Designing a minibinder against ribosomal protein bL12

The target is the large ribosomal subunit protein bL12 from Flavobacteriales.

Target sequence: MIEKLAEQLVNLTVKQVNELAIFLKKEYGIKPETTSVKMENTSSQKEKTYEKEEKNFFNIILKSSGNSKLSVVKLVKEITGKGLKESKDLVDNIPSLLKESVNKKEAEDFKNRFEEIGAEVELK

Starting binder sequence: SDEEEADIEFLLAFVEQENVSEEDLNQGYEEARRAYIRIRRQGPSRRNRRKLRIIRRIFMLVLRKKQ

Folding the sequences together gives this model.
């Protein structure tokens, strides 16, 4: 029982830290500036720890609707659950944030679906 | 199919919006024309008559809004 709870707490702690970092970035725009972080000596360490495993959650940003705005509006409505008017407004006001904190697998699936119909999407 | 009818109904709702631009109307019109030709080629049926009725409403709405 206690070991099961400890495992859950460890997993939650890691995920909570990741969510908190994403939330702080979104709310306060706190991110390392390239210029202020370029302290030469300390920066020469290991950037390899930042490969691709860090991001588990992505924001989906519509960059372009391409040639098929109708299809893009329909897909936006499907994935956001918003009304048709709101979905069209998102497509009309690109770049626009469609969805936040989407896991990697879903984010890649949505990106592929948008690209199939000619839209351009960025995962951040 | 059911998907085709849903697409036509979505197209009508899209054109009905107040925030449609002339480009949106042009795109909606062209989609409606393509659907009309495709469905007429399938022949008469109750579902196809309903689909064509909706498409004709799309045509009239687009023309009214472009005035």
């Amino acid at each position: 029982m206690i070991e099961k709870l400890a495992e859950q707490l460890v997993n939650l702690t890691v995920k909570q830290v990741n969510e908190l970092a994403i939330f702080l970035k979104k709310e306060y725009g706190i991110k390392p500036e390239t210029t202020s972080v370029k302290m030469e000596n300390t920066s020469s360490q290991k950037e390899k720890t930042y490969e691709k495993e860090e991001k588990n959650f992505f924001n989906i940003i519509l960059k372009s609707s391409g040639n098929s705005k109708l299809s893009v509006v329909k897909l936006v409505k499907e994935i956001t659950g918003k009304g048709l008017k709101e979905s069209k407004d998102l497509v009309d006001n690109i770049p626009s944030l469609l969805k936040e904190s989407v896991n990697k697998k879903e984010a890649e699936d949505f990106k592929n679906r948008f690209e199939e119909i000619g839209a351009e999407v960025e995962l951040k | 199919s059911d998907e085709e009818e849903a697409d036509i109904e979505f197209l009508l709702a899209f054109v009905e919006q107040e925030n449609v631009s002339e480009e949106d109307l042009n795109q909606g019109y062209e989609e409606a024309r393509r659907a009309y030709i495709r469905i007429r080629r399938q022949g008469p049926s109750r579902r196809n008559r309903r689909k064509l009725r909706i498409i004709r409403r799309i045509f009239m709405l687009v023309l009214r809004k472009k005035q």

All structures and changes in binding described here are computed predictions, with no laboratory measurement behind them.

Trial 1 applies F14→N + N19→R + D24→F to the starting design, the first incumbent. Predicted binding is sharply reduced, and the variant finds no reliable placement. In the incumbent, binder F14 lies against target L70, V73 and K88, binder N19 hydrogen-bonds to target K88 and D89, and binder D24 forms salt bridges with target K69 and K88. The edits remove an aromatic ring and an acid while adding positive charge near lysines, and any of these changes could be costly.

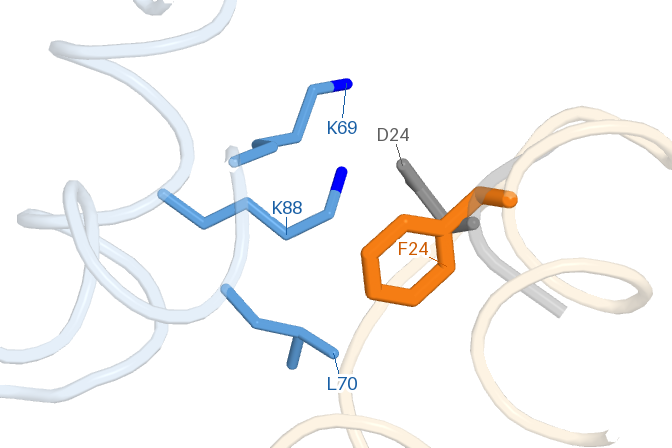
D24→F beside target K69, L70 and K88, with the old side chain gray, the new one orange and target residues blue. Only one of the repeated predictions is pictured each time, with dashes for its possible hydrogen bonds; the description keeps to bonds found in a majority of the models.

Trial 2 makes the single edit N19→D. The variant comes out far behind in the prediction, with no dependable pose. Binder N19, in the loop after the first helix, hydrogen-bonds to target D89. Aspartate is similar in shape but cannot donate a side-chain hydrogen bond, and in this arrangement it would probably set one negative charge against another.

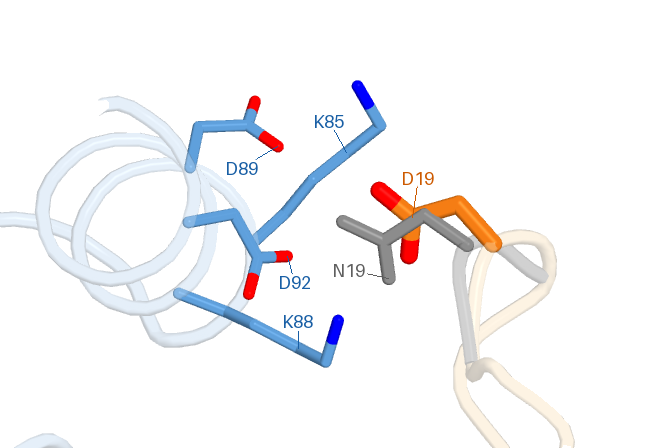
N19→D with target K85, K88, D89 and D92.

Trial 3 combines D7→I + F10→I + F14→Y, all in the binder's first helix. Predicted affinity is lower. Binder D7 gives up its salt bridge with target K74, and I7 touches target L84 instead. Binder F10 covers target L70, V73, K74 and L84, whereas the smaller I10 meets L84 and K88. The binder docks differently, with Y14 leaving target L70 and hydrogen-bonding to target D92. The new contacts apparently do not repay those lost.

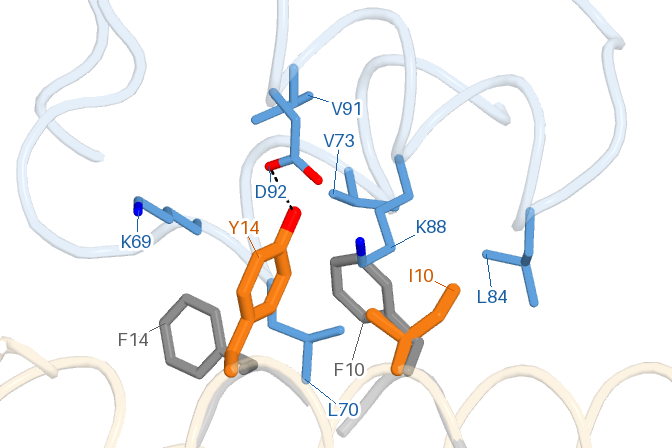
F14→Y and F10→I with target K69, L70, V73, L84, K88 and D92.

Trial 4 tests V20→I, which is expected to reduce affinity. Binder V20, a loop residue, only grazes target K88, and the variant cannot be placed with confidence. The contacts do not explain why one extra carbon should matter.

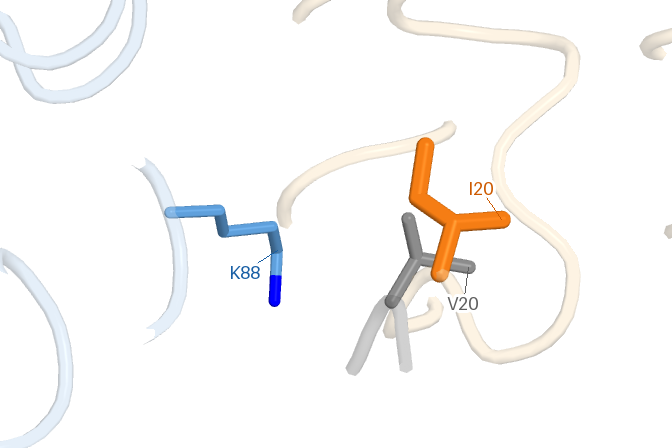
V20→I near target K88.

Trial 5 introduces A13→F in the first helix, and the design ranks worse. Binder A13 lies just within reach of target L84. A ring next to a leucine could add hydrophobic contact, but no reliable pose emerges, so there may be too little room for it.

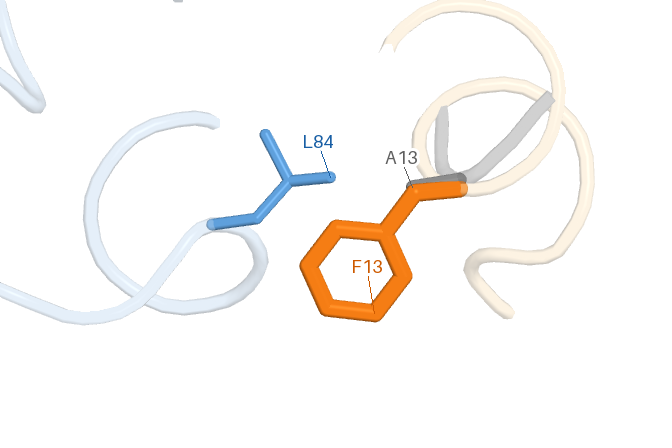
A13→F near target L84.

In trial 6 the edit is L11→E. Predicted affinity is much lower. Binder L11 rests against target L70, a nonpolar pairing that lets both side chains shed water. The variant's pose is uncertain, but a carboxylate here would plausibly lose hydration without gaining a compensating partner.

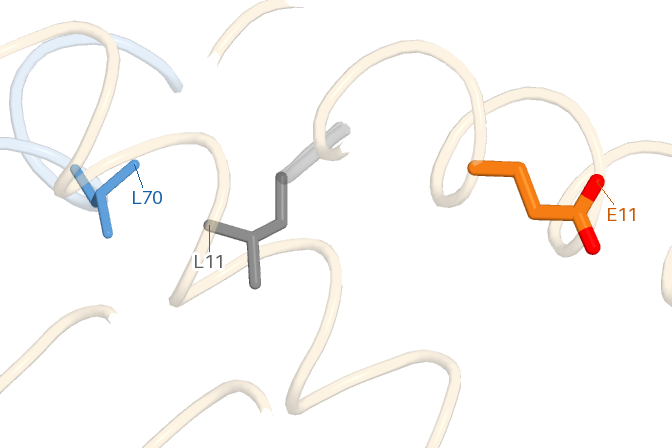
L11→E beside target L70.

Trial 7 brings together F14→I + Q17→W + D24→W. The variant ranks far worse and has no trustworthy pose. Binder Q17 normally lies along target L84 and K88 and hydrogen-bonds to the backbone of target K85. Tryptophans here and at binder position 24 add considerable bulk, while the salt bridges of D24 and the ring of F14 disappear. Both crowding and lost contacts are possible causes.

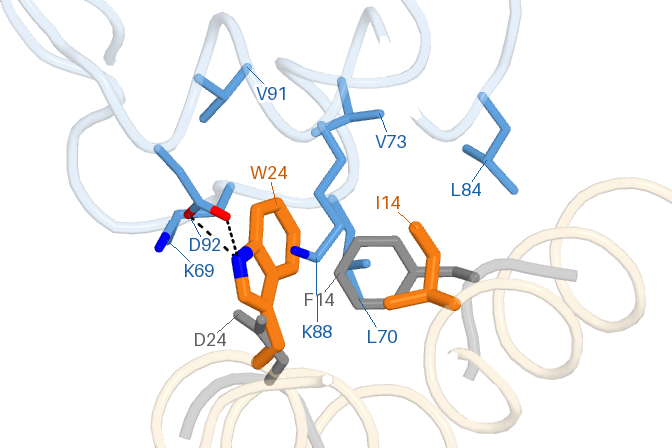
D24→W and F14→I with target K69, L70, V73, L84 and K88.

Trial 8 makes F10→E + N19→V + D24→Y. Predicted binding is greatly reduced, again without a settled placement. Glutamate puts a charge where binder F10 covers the nonpolar patch of target L70, V73 and L84. Valine cannot reproduce the hydrogen bond from binder N19 to target D89, and tyrosine cannot replace the salt bridges of binder D24. Their separate costs are unknown.

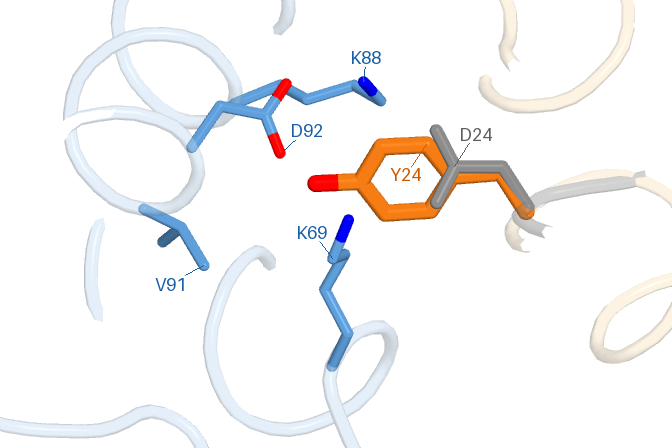
D24→Y with target K69, K88, V91 and D92.

Trial 9 tests L11→H + F14→Y + D24→A. Predicted binding is essentially unchanged, so the starting design remains the incumbent. Binder H11 still meets target L70, and Y14 keeps the target partners of phenylalanine. Binder A24 loses the salt bridges but also removes an acid from near target D92. As the pose shifts, binder F10 reaches target K77, E18 makes a backbone hydrogen bond to target K88, and Q27 rests on target N67, while the hydrogen bonds to target K85 and D89 lapse. Gains and losses may cancel, and an acid at binder position 24 is evidently dispensable in this combination.

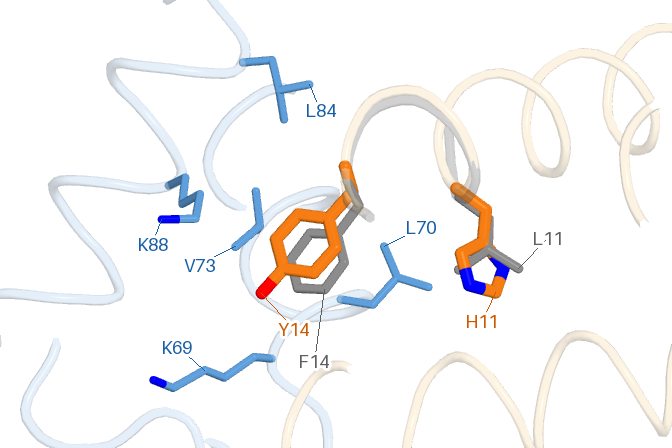
F14→Y and L11→H with target K69, L70, V73, L84 and K88.

Trial 10 combines F14→Y + D24→E + G28→A. The variant comes out ahead in the prediction and becomes the incumbent. Binder Y14 preserves the aromatic packing on target L70, V73 and K88. In the second helix, binder E24 lies against target K69 and keeps only the salt bridge to K88, still close to the like charge of target D92. Binder A28 lightly touches target L70, where glycine had no steady contact. The pose shifts, and binder Q17 and N19 lose their hydrogen bonds to target K85 and D89. Glutamate and alanine both favor helices more than the residues they replace, which may help, but no edit can be credited alone.

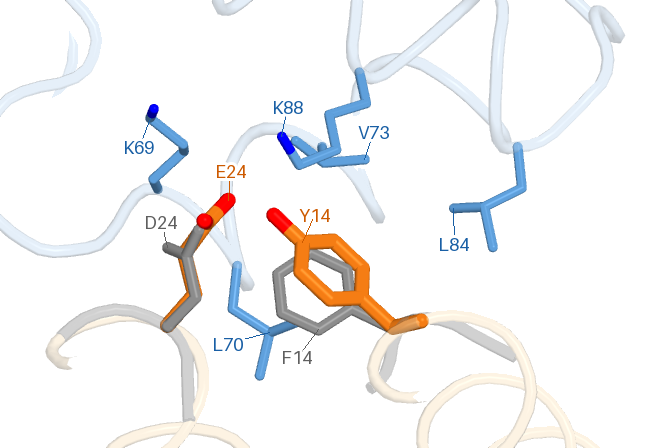
F14→Y and D24→E with target K69, L70, V73, L84 and K88.

Trial 11 makes Y14→T + Q17→M + F59→L, and predicted affinity is lower. Binder T14 retains target L70 but no longer reaches V73 or K88. Binder M17 extends the contact at target L84 to K85 and K88, while L59, in the third helix, loses a faint touch on target V10. Removing the ring at binder position 14 is a plausible cause, although it is not tested separately.

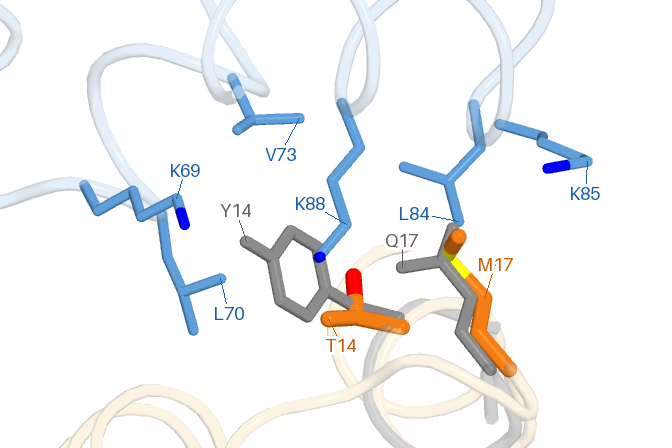
Y14→T and Q17→M with target L70, V73, L84, K85 and K88.

Trial 12 tries N19→D + Y29→Q + R33→V. The design ranks about level with the incumbent and is not kept. Binder Y29 had brushed target A6, L9 and V10, and binder R33 had packed and hydrogen-bonded at target V10. Their replacements make no steady contact, suggesting that this outlying patch contributes little. Binder D19 keeps the backbone hydrogen bond to target K88. The contrast with trial 2 may arise because position 19 no longer pairs with target D89 in this incumbent.

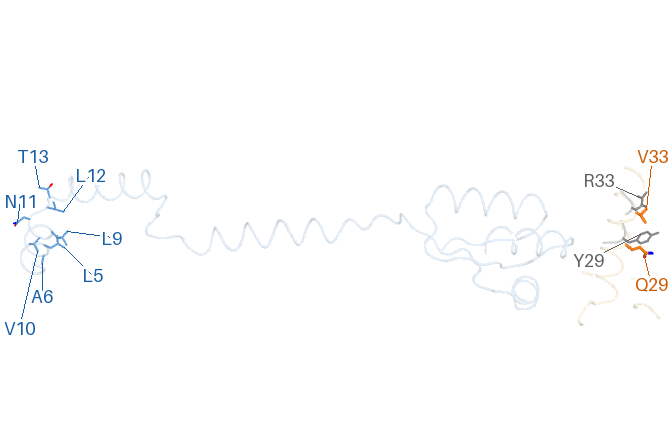
Y29→Q and R33→V with target A6, L9 and V10.

Trial 13 introduces Y14→H + E31→Q + R64→S, a set expected to reduce affinity substantially. Binder H14 still meets target L70, V73 and K88, though with a smaller, more polar ring. Binder E31 had packed against target L70, whereas Q31 only skims L70 and S71. Neither residue at binder position 64 makes steady contact. Poorer coverage of the nonpolar patch may contribute, but these modest contact changes do not account for so large a drop.

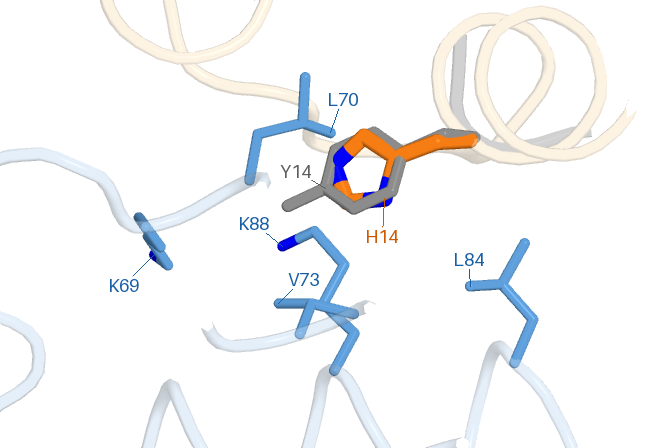
Y14→H with target K69, L70, V73, L84 and K88.

Trial 14 makes E24→T + Q27→E + E30→R in the second helix. It falls far behind in the prediction. Binder T24 loses the salt bridge to target K88 and hardly reaches K69, binder R30 gives up a contact with target V14, and the shifted pose takes binder F10 off target L70. Binder E27 keeps its packing on target S68 and L70 and hydrogen-bonds to the backbone of K69, L70 and S71. The losses apparently outweigh those bonds, with the removal of two acids from around a lysine-rich site a possible factor.

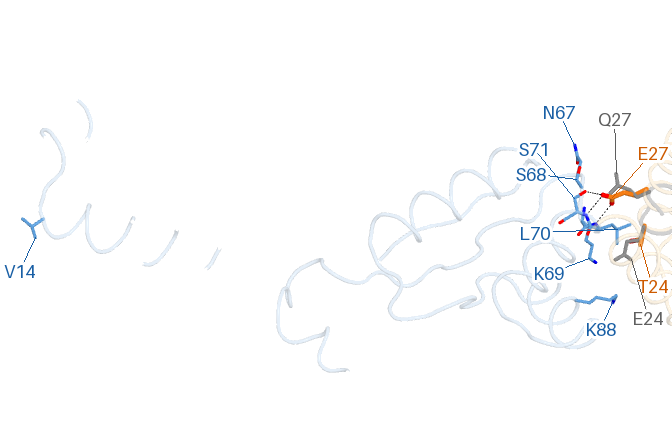
Q27→E and E24→T with target S68, K69, L70, S71 and K88.

Trial 15 combines A13→V + E24→D + Q27→S. Predicted binding is strongly reduced, and the placement becomes unreliable. Valine adds a branched side chain, less suited to a helix, near target L84. Aspartate, which served at binder position 24 in the starting design, keeps the charge but shortens the reach. Serine is probably too short to lie across target S68 and L70 as binder Q27 does. The effects cannot be separated.

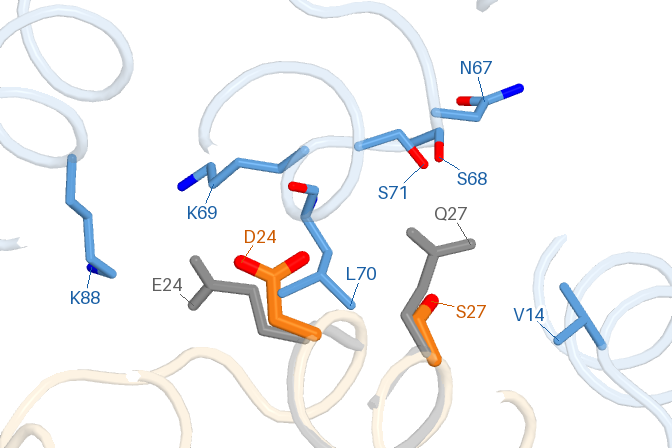
E24→D and Q27→S with target S68, K69, L70 and K88.

Trial 16 tests Q17→M alone. Predicted affinity is higher, and the variant becomes the incumbent. Binder Q17 packs only on target L84 at this stage, whereas M17 also lies against K85 and K88. Lysine has a long hydrocarbon stem beneath its charged tip, and flexible, nonpolar methionine seems well suited to covering such stems. This also suggests that the loss in trial 11 came from the accompanying edits.

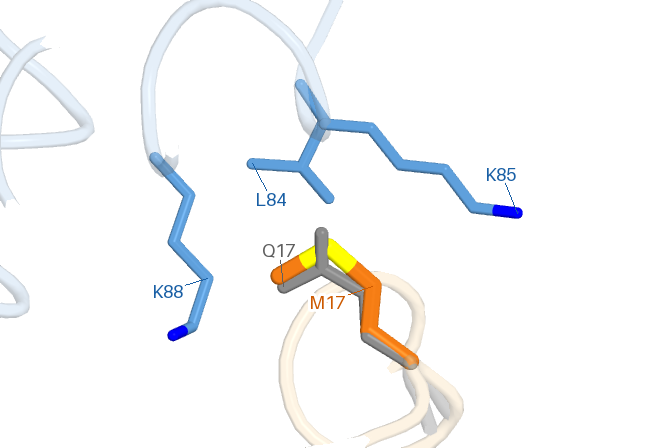
Q17→M with target L84, K85 and K88.

Trial 17 applies N19→D + E23→R + Q27→E. Predicted binding is improved, and all three edits are kept. Binder D19 preserves the backbone hydrogen bond to target K88. Binder R23 hydrogen-bonds to the backbone of target G66, where E23 had only grazed N67. Binder E27 retains the packing on target S68 and L70 and the backbone bonds to K69 and L70, losing the one to N67. Arginine can donate to a backbone carbonyl, and a carboxylate suits the exposed amide groups at the start of a target helix. Either could help, but no edit is isolated.

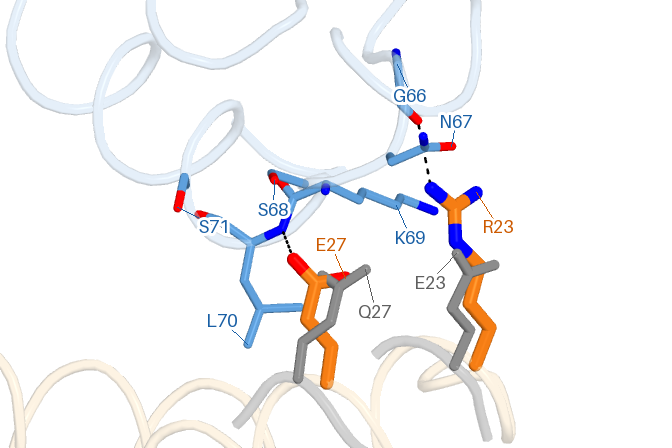
Q27→E and E23→R with target G66, N67, S68, K69 and L70.

This last incumbent is the best design overall, ranking far better than the start and having a confidently predicted interface. It carries F14→Y + Q17→M + N19→D + E23→R + D24→E + Q27→E + G28→A.

Final binder sequence: SDEEEADIEFLLAYVEMEDVSERELNEAYEEARRAYIRIRRQGPSRRNRRKLRIIRRIFMLVLRKKQ

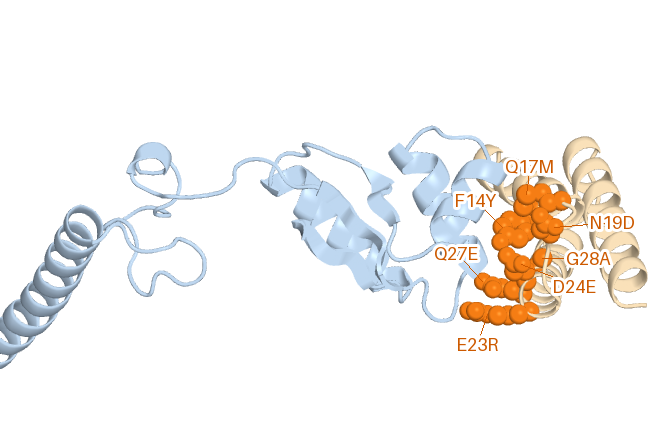
The final complex, with the target pale blue, the binder pale orange and side chains that differ from the start as orange spheres.

The predictions favor a binder that covers target L70, V73 and L84 together with the neighboring lysine stems. Large aromatic residues at binder positions 10 and 14, here F10 and Y14, fill this role, with methionine at 17 extending the cover over target K85 and K88. Only the methionine's benefit is shown by a single edit.

Around this core, the favored design has acids facing lysines: binder D7 pairs with target K74, and E24 with target K69 and K88. It also engages the target backbone, through binder R23 at G66 and binder E27 at K69 and L70. Binder position 19 makes a backbone hydrogen bond to target K88 and accepts asparagine or aspartate, though aspartate is tolerated only in designs that have already lost the bond to target D89.

The predictions argue against glutamate at binder position 11, phenylalanine at 13 and isoleucine at 20. On the weaker evidence of combined edits, they also disfavor replacing the ring at 10, putting smaller residues at 14, shortening the side chain at 27, and placing an aromatic residue at 24.